Student: What is the target, and where is the site?

Tutor: It is a BON domain-containing protein from Armatimonas. The site spans two helices, several strands and a loop. All the structures and binding outcomes here are computer predictions, not measurements.

Student: The target sequence is: MEANKHLAQKSLAAKSIEEKLKNNRTLRDVRREMGKFCLDCTKITLSIRRGTLTIFGKFAPLSGNESIFSDELKALTRALQGMAEVDKVIFQ

The starting antibody Fv is: VH: QVQLVQSGAEVKKPGASVKVSCKASGYIFDLSHINWMRQAPGQGLEWMGWIFPFLGKTTYADKFQGRVTFTLDTSISTAYMELSRLRSDDTAVYYCAREGVPPNIVGLFDIWGQGTLVTVSS VL: DVVMTQSPLSLPVTLGQPASISCRSSQSLLDDEGINYLHWYLQKPGQSPQLLIYEVSNRFSGVPDRFSGSGSGTDFTLKISRVEAEDVGVYYCMQTREEPPTFGQGTKLEIK

How do we refer to residues?

Tutor: Antibody residues carry HC or LC, for heavy or light chain, and target residues have no prefix. Numbering is sequential along each chain.

Student: The first step is HC F54L/K57D, in CDR-H2. What do the old residues touch?

Tutor: That is unclear, because the start has no reliable placement on the target. The pair is predicted to boost binding greatly and becomes the current lead. HC Leu54 rests against Thr77 and Phe91, while HC Asp57 hydrogen-bonds to Gln81. Leucine may fit better, and losing a positive charge may suit a helix bearing Lys74 and Arg78, but their effects cannot be separated.

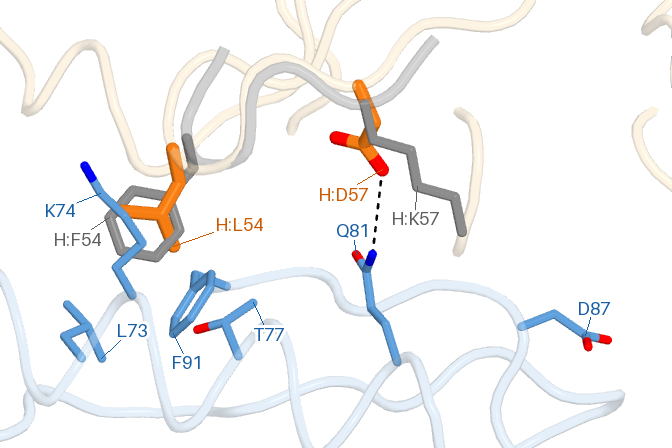
HC F54L/K57D near Thr77, Gln81 and Phe91, with old side chains gray, new ones orange and target residues blue. The close-ups each come from a single predicted structure, whose polar contacts are dashed; only those that persist from model to model count as bonds in the text.

Student: What about LC R97F, in CDR-L3?

Tutor: The arginine lies against Arg50, with a backbone hydrogen bond to it. The mutation is predicted to be helpful and is kept. Phenylalanine preserves both contacts, probably while relieving repulsion between two positive charges.

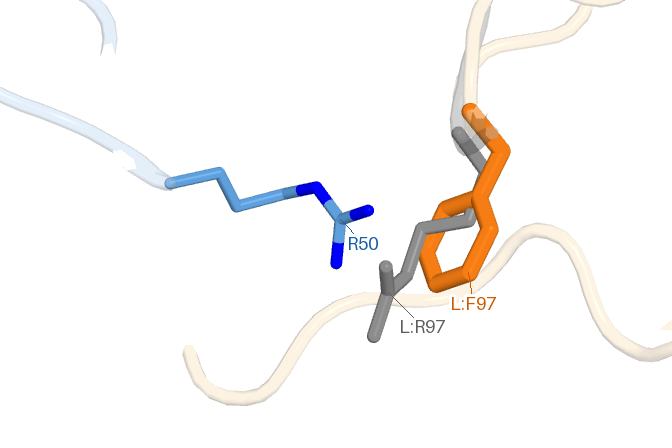
LC R97F beside Arg50.

Student: And HC L31F, where the CDR-H1 leucine touches Phe91?

Tutor: It is predicted to be harmless but no improvement, so the current lead stays. The ring also reaches Leu73, apparently to little benefit.

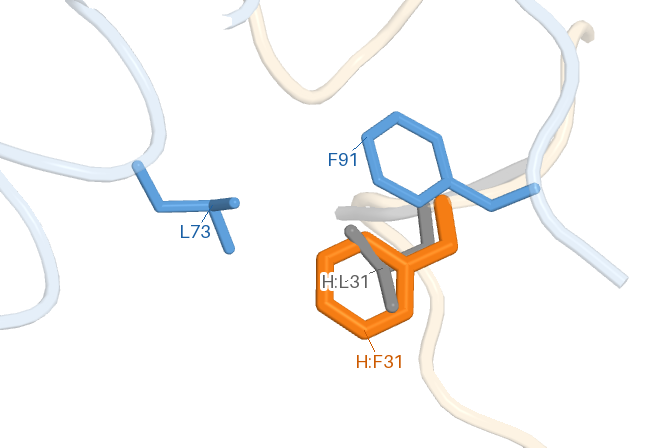
HC L31F with Leu73 and Phe91.

Student: How does HC L55T/I105V fare?

Tutor: HC Leu55 lies along Lys74, Thr77 and Arg78, while HC Ile105 in CDR-H3 grazes Arg49 and Ile90. The pair is predicted to diminish binding and is dropped. Threonine keeps Thr77 and gains a backbone hydrogen bond to Arg78, but valine has no lasting contact. HC Phe52 loses Thr77 and HC Leu54 loses Lys74. Looser helix packing may outweigh a new salt bridge from HC Asp57 to Arg78.

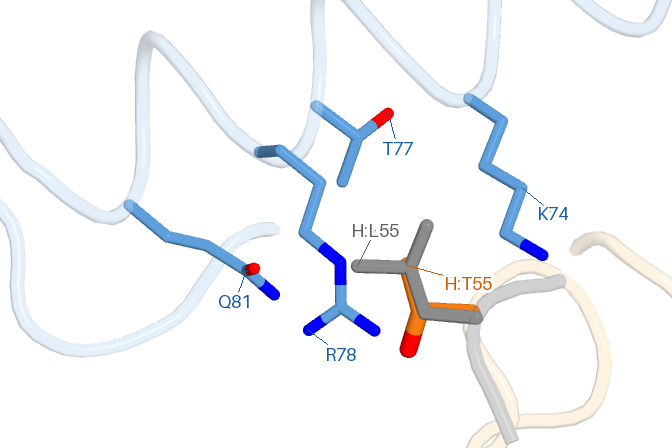
HC L55T with Lys74, Thr77 and Arg78.

Student: In CDR-H3, HC Asn104 sits against Phe56. What does HC N104D do?

Tutor: Predicted binding is essentially unchanged, and the mutation is not kept. Aspartate hydrogen-bonds to Ser47 and touches Arg49 instead, seemingly an even trade.

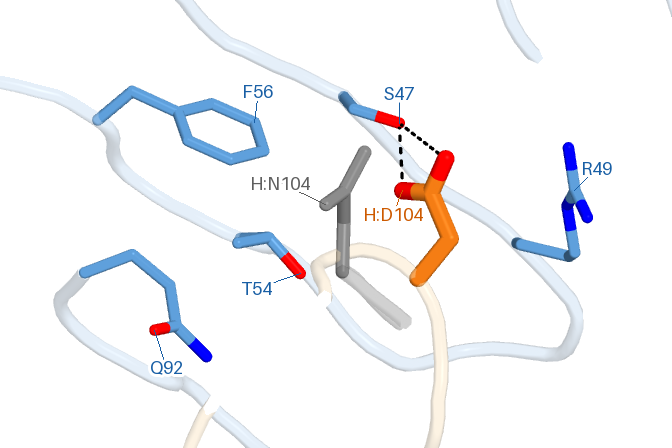
HC N104D among Ser47, Arg49 and Phe56.

Student: And HC E99I/I105P, in the same loop?

Tutor: HC Glu99 forms a salt bridge with Lys88, whereas HC Ile105 only brushes the target. This step is predicted to be harmful and is set aside. HC Ile99 meets Ile90, and the proline grazes Arg49. The lost charge pair is a likely cost, though proline may also constrain the loop.

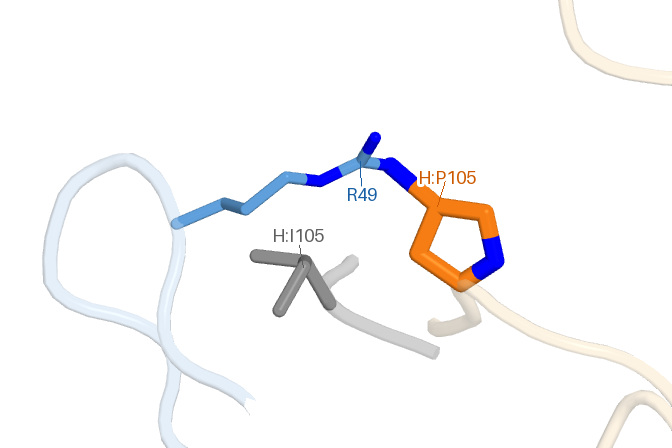
HC I105P near Arg49, with the old binder overlaid on the new pose.

Student: What happens with HC H33Q/I105V plus LC E33G?

Tutor: Besides the light contacts of HC Ile105, HC His33 touches Lys88, and LC Glu33 in CDR-L1 meets Arg49 and hydrogen-bonds to Asn23. Predicted binding diminishes, so the current lead stands. Glutamine keeps Lys88 and bonds to the Val89 backbone, valine skims Arg49, and glycine holds nothing steadily. Losing the glutamate's contacts may be responsible, though it is not isolated.

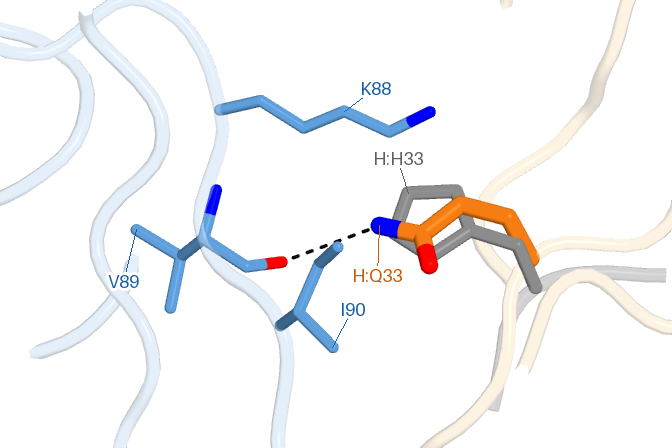
HC H33Q with Lys88, Val89 and Ile90.

Student: HC L31I with LC D31T changes residues touching Phe91 and Arg50, respectively. What follows?

Tutor: The pair is predicted to be very harmful and is rejected. Both new residues keep those partners, so the contacts do not explain the drop.

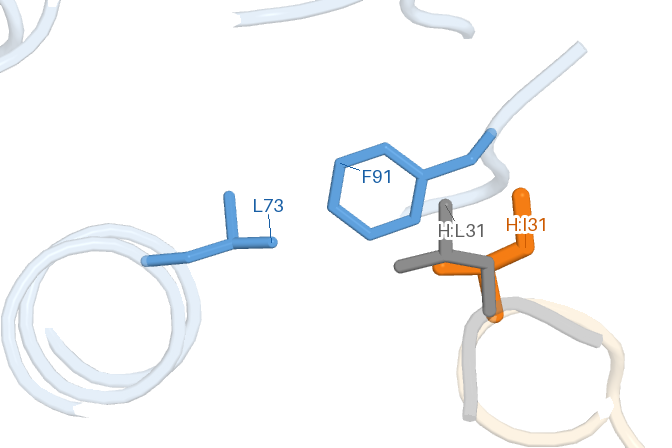
HC L31I beside Leu73 and Phe91.

Student: What about HC V101H/N104W with LC D31E?

Tutor: HC Val101 has a backbone hydrogen bond to Gln92, HC Asn104 touches Phe56, and LC Asp31 touches Arg50. The trio is predicted to diminish binding and is left behind. Tryptophan stays on Phe56 and glutamate forms a salt bridge with Arg49, but histidine scarcely reaches Gln92. The lost hydrogen bond or added bulk could be the cause.

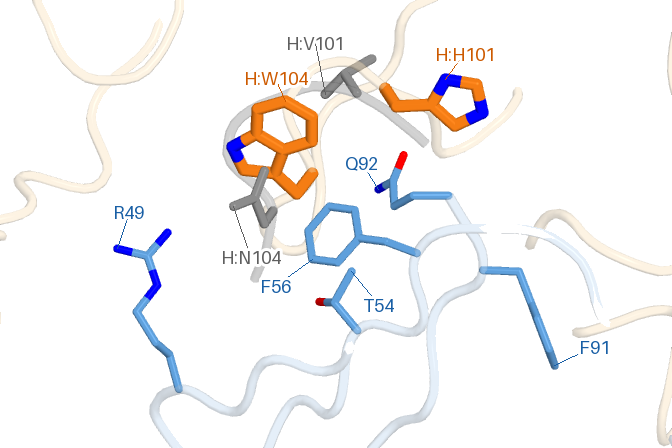
HC V101H/N104W near Phe56 and Gln92.

Student: And HC L54Q/V101Q?

Tutor: HC Leu54 nestles among Lys74, Thr77 and Phe91, and HC Val101 bonds to Gln92. Predicted binding diminishes sharply, so neither mutation stays. The Gln92 bond survives and HC Gln54 hydrogen-bonds to Thr77, but it leaves Phe91, the antibody shifts, and HC Leu55 loses Lys74. Polar side chains probably suit one or both positions poorly.

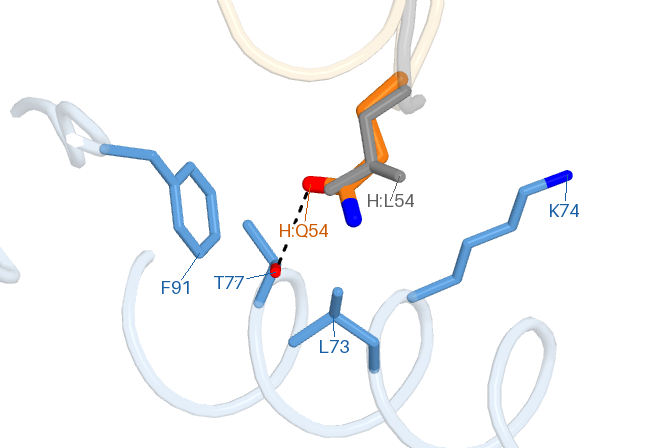
HC L54Q among Lys74, Thr77 and Phe91.

Student: How about LC E33Q/F97Q?

Tutor: LC Glu33 contacts Asn23 and Arg49, and LC Phe97 lies against Arg50. This is predicted to be harmful, leaving the current lead in place. LC Gln33 moves to Glu19, while LC Gln97 swaps packing on Arg50 for another hydrogen bond. Either the acid near Arg49 or the ring on Arg50 may be missed.

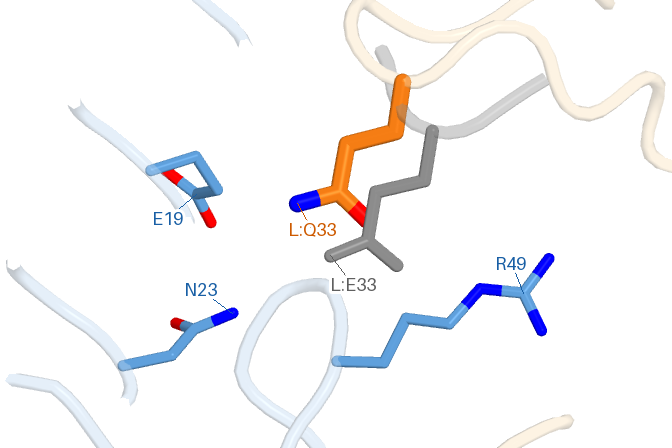
LC E33Q with Glu19, Asn23 and Arg49.

Student: What does HC I105G with LC D32S do?

Tutor: HC Ile105 grazes Arg49 and Ile90, and LC Asp32 sits near the similarly charged Glu19. The pair is predicted to boost binding and becomes the current lead. Serine touches Glu19 and makes a backbone hydrogen bond to Ser16. Glycine has no stable contact, but HC Val101 now settles against Thr54 and Gln92. Less repulsion and a freer CDR-H3 may both contribute.

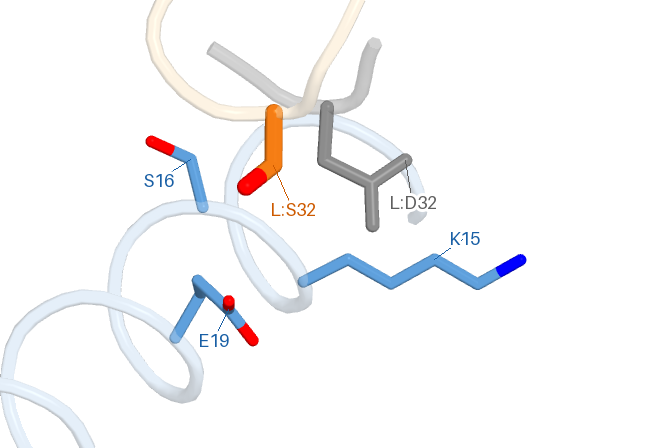
LC D32S beside Ser16 and Glu19.

Student: And HC L55G/D57E?

Tutor: HC Leu55 covers Lys74, Thr77 and Arg78, and HC Asp57 bonds to Gln81. The step is predicted to be very harmful and is discarded. Glycine loses the helix, glutamate only skims Gln81, and HC Phe52 and HC Leu54 both leave Phe91. New contacts, including a salt bridge from HC Asp30 to Lys74, apparently cannot make up for a loosened CDR-H2.

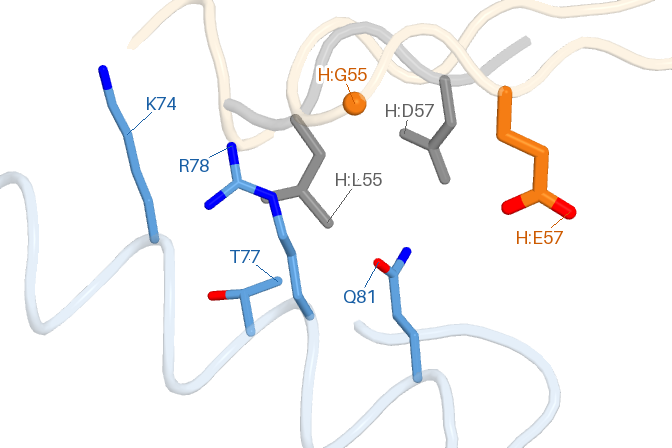
HC L55G/D57E with Lys74, Thr77, Arg78 and Gln81.

Student: What about HC G100Y/G107P with LC E98D?

Tutor: The glycines brush Gln92 and Ile90, respectively, and LC Glu98 forms a salt bridge with Arg50. Together the mutations are predicted to be helpful, and all are kept. Tyrosine leans on Gln92, proline still brushes Ile90, and aspartate retains the bridge. HC Val101 gives up packing on Gln92, while LC Asp31 trades Arg50 for a salt bridge with Arg49. New packing, charge pairing or loop stiffening could each matter.

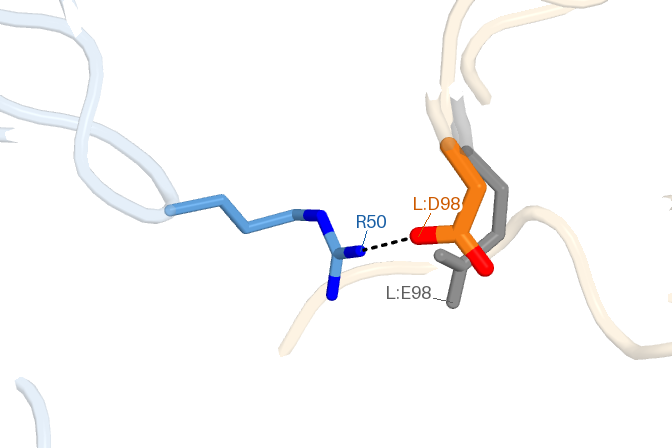
LC E98D beside Arg50.

Student: And HC L55N with LC Y37N?

Tutor: HC Leu55 lies along its helix, and LC Tyr37 rests on Arg50. The pair is predicted to diminish binding greatly and is dropped. No reliable placement emerges, so new contacts cannot be read. Plausibly, the small polar asparagines cannot replace the lost packing.

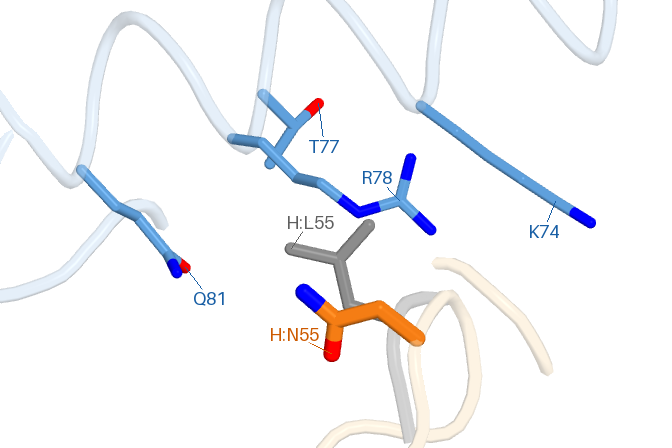
HC L55N, overlaid on the earlier design's pose, near Lys74, Thr77 and Arg78.

Student: What does HC L31M do to the leucine's contact with Phe91?

Tutor: The mutation is predicted to be harmless, without a gain, and is not adopted. Methionine keeps Phe91 and adds Leu73, perhaps offset by HC Phe52 losing Thr77.

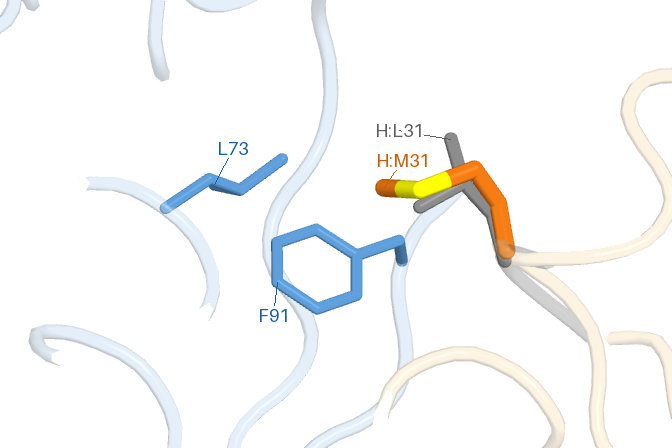
HC L31M with Leu73 and Phe91.

Student: Which design is best overall?

Tutor: The one carrying HC F54L/K57D/G100Y/I105G/G107P and LC D32S/R97F/E98D, which is predicted to bind far better than the start.

Its sequence is: VH: QVQLVQSGAEVKKPGASVKVSCKASGYIFDLSHINWMRQAPGQGLEWMGWIFPLLGDTTYADKFQGRVTFTLDTSISTAYMELSRLRSDDTAVYYCAREYVPPNGVPLFDIWGQGTLVTVSS VL: DVVMTQSPLSLPVTLGQPASISCRSSQSLLDSEGINYLHWYLQKPGQSPQLLIYEVSNRFSGVPDRFSGSGSGTDFTLKISRVEAEDVGVYYCMQTFDEPPTFGQGTKLEIK

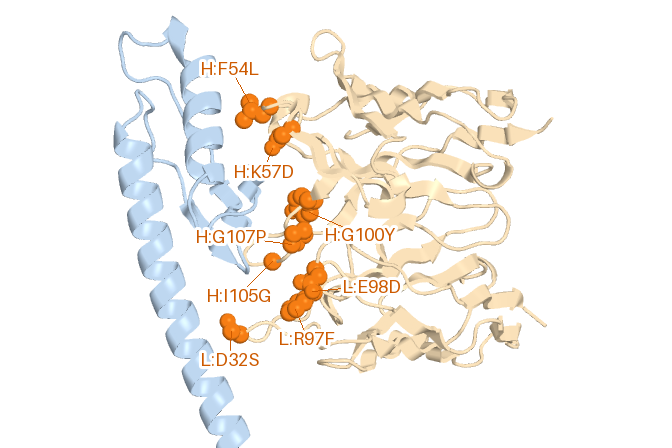
The final complex, with the target pale blue, the binder pale orange and side chains that differ from the start as orange spheres.

Student: So what does this target want from a binder?

Tutor: The predictions favor nonpolar packing by HC Phe52, HC Leu54 and HC Leu55 across Phe91 and the helix around Thr77, with HC Asp57 bonding to Gln81. On the strands, they favor HC Tyr100 and HC Val101 around Gln92. Acids meet the target's bases: HC Glu99 at Lys88, LC Asp31 and LC Glu33 at Arg49, and LC Asp98 at Arg50, which also takes the rings of LC Tyr37 and LC Phe97.

They argue against like charges near Arg50 and probably Glu19, small or polar replacements for the CDR-H2 leucines, and removing those paired acids. Larger side chains at HC position 31 bring no predicted gain. Since most mutations come in groups, the preferences of single positions remain largely inferences.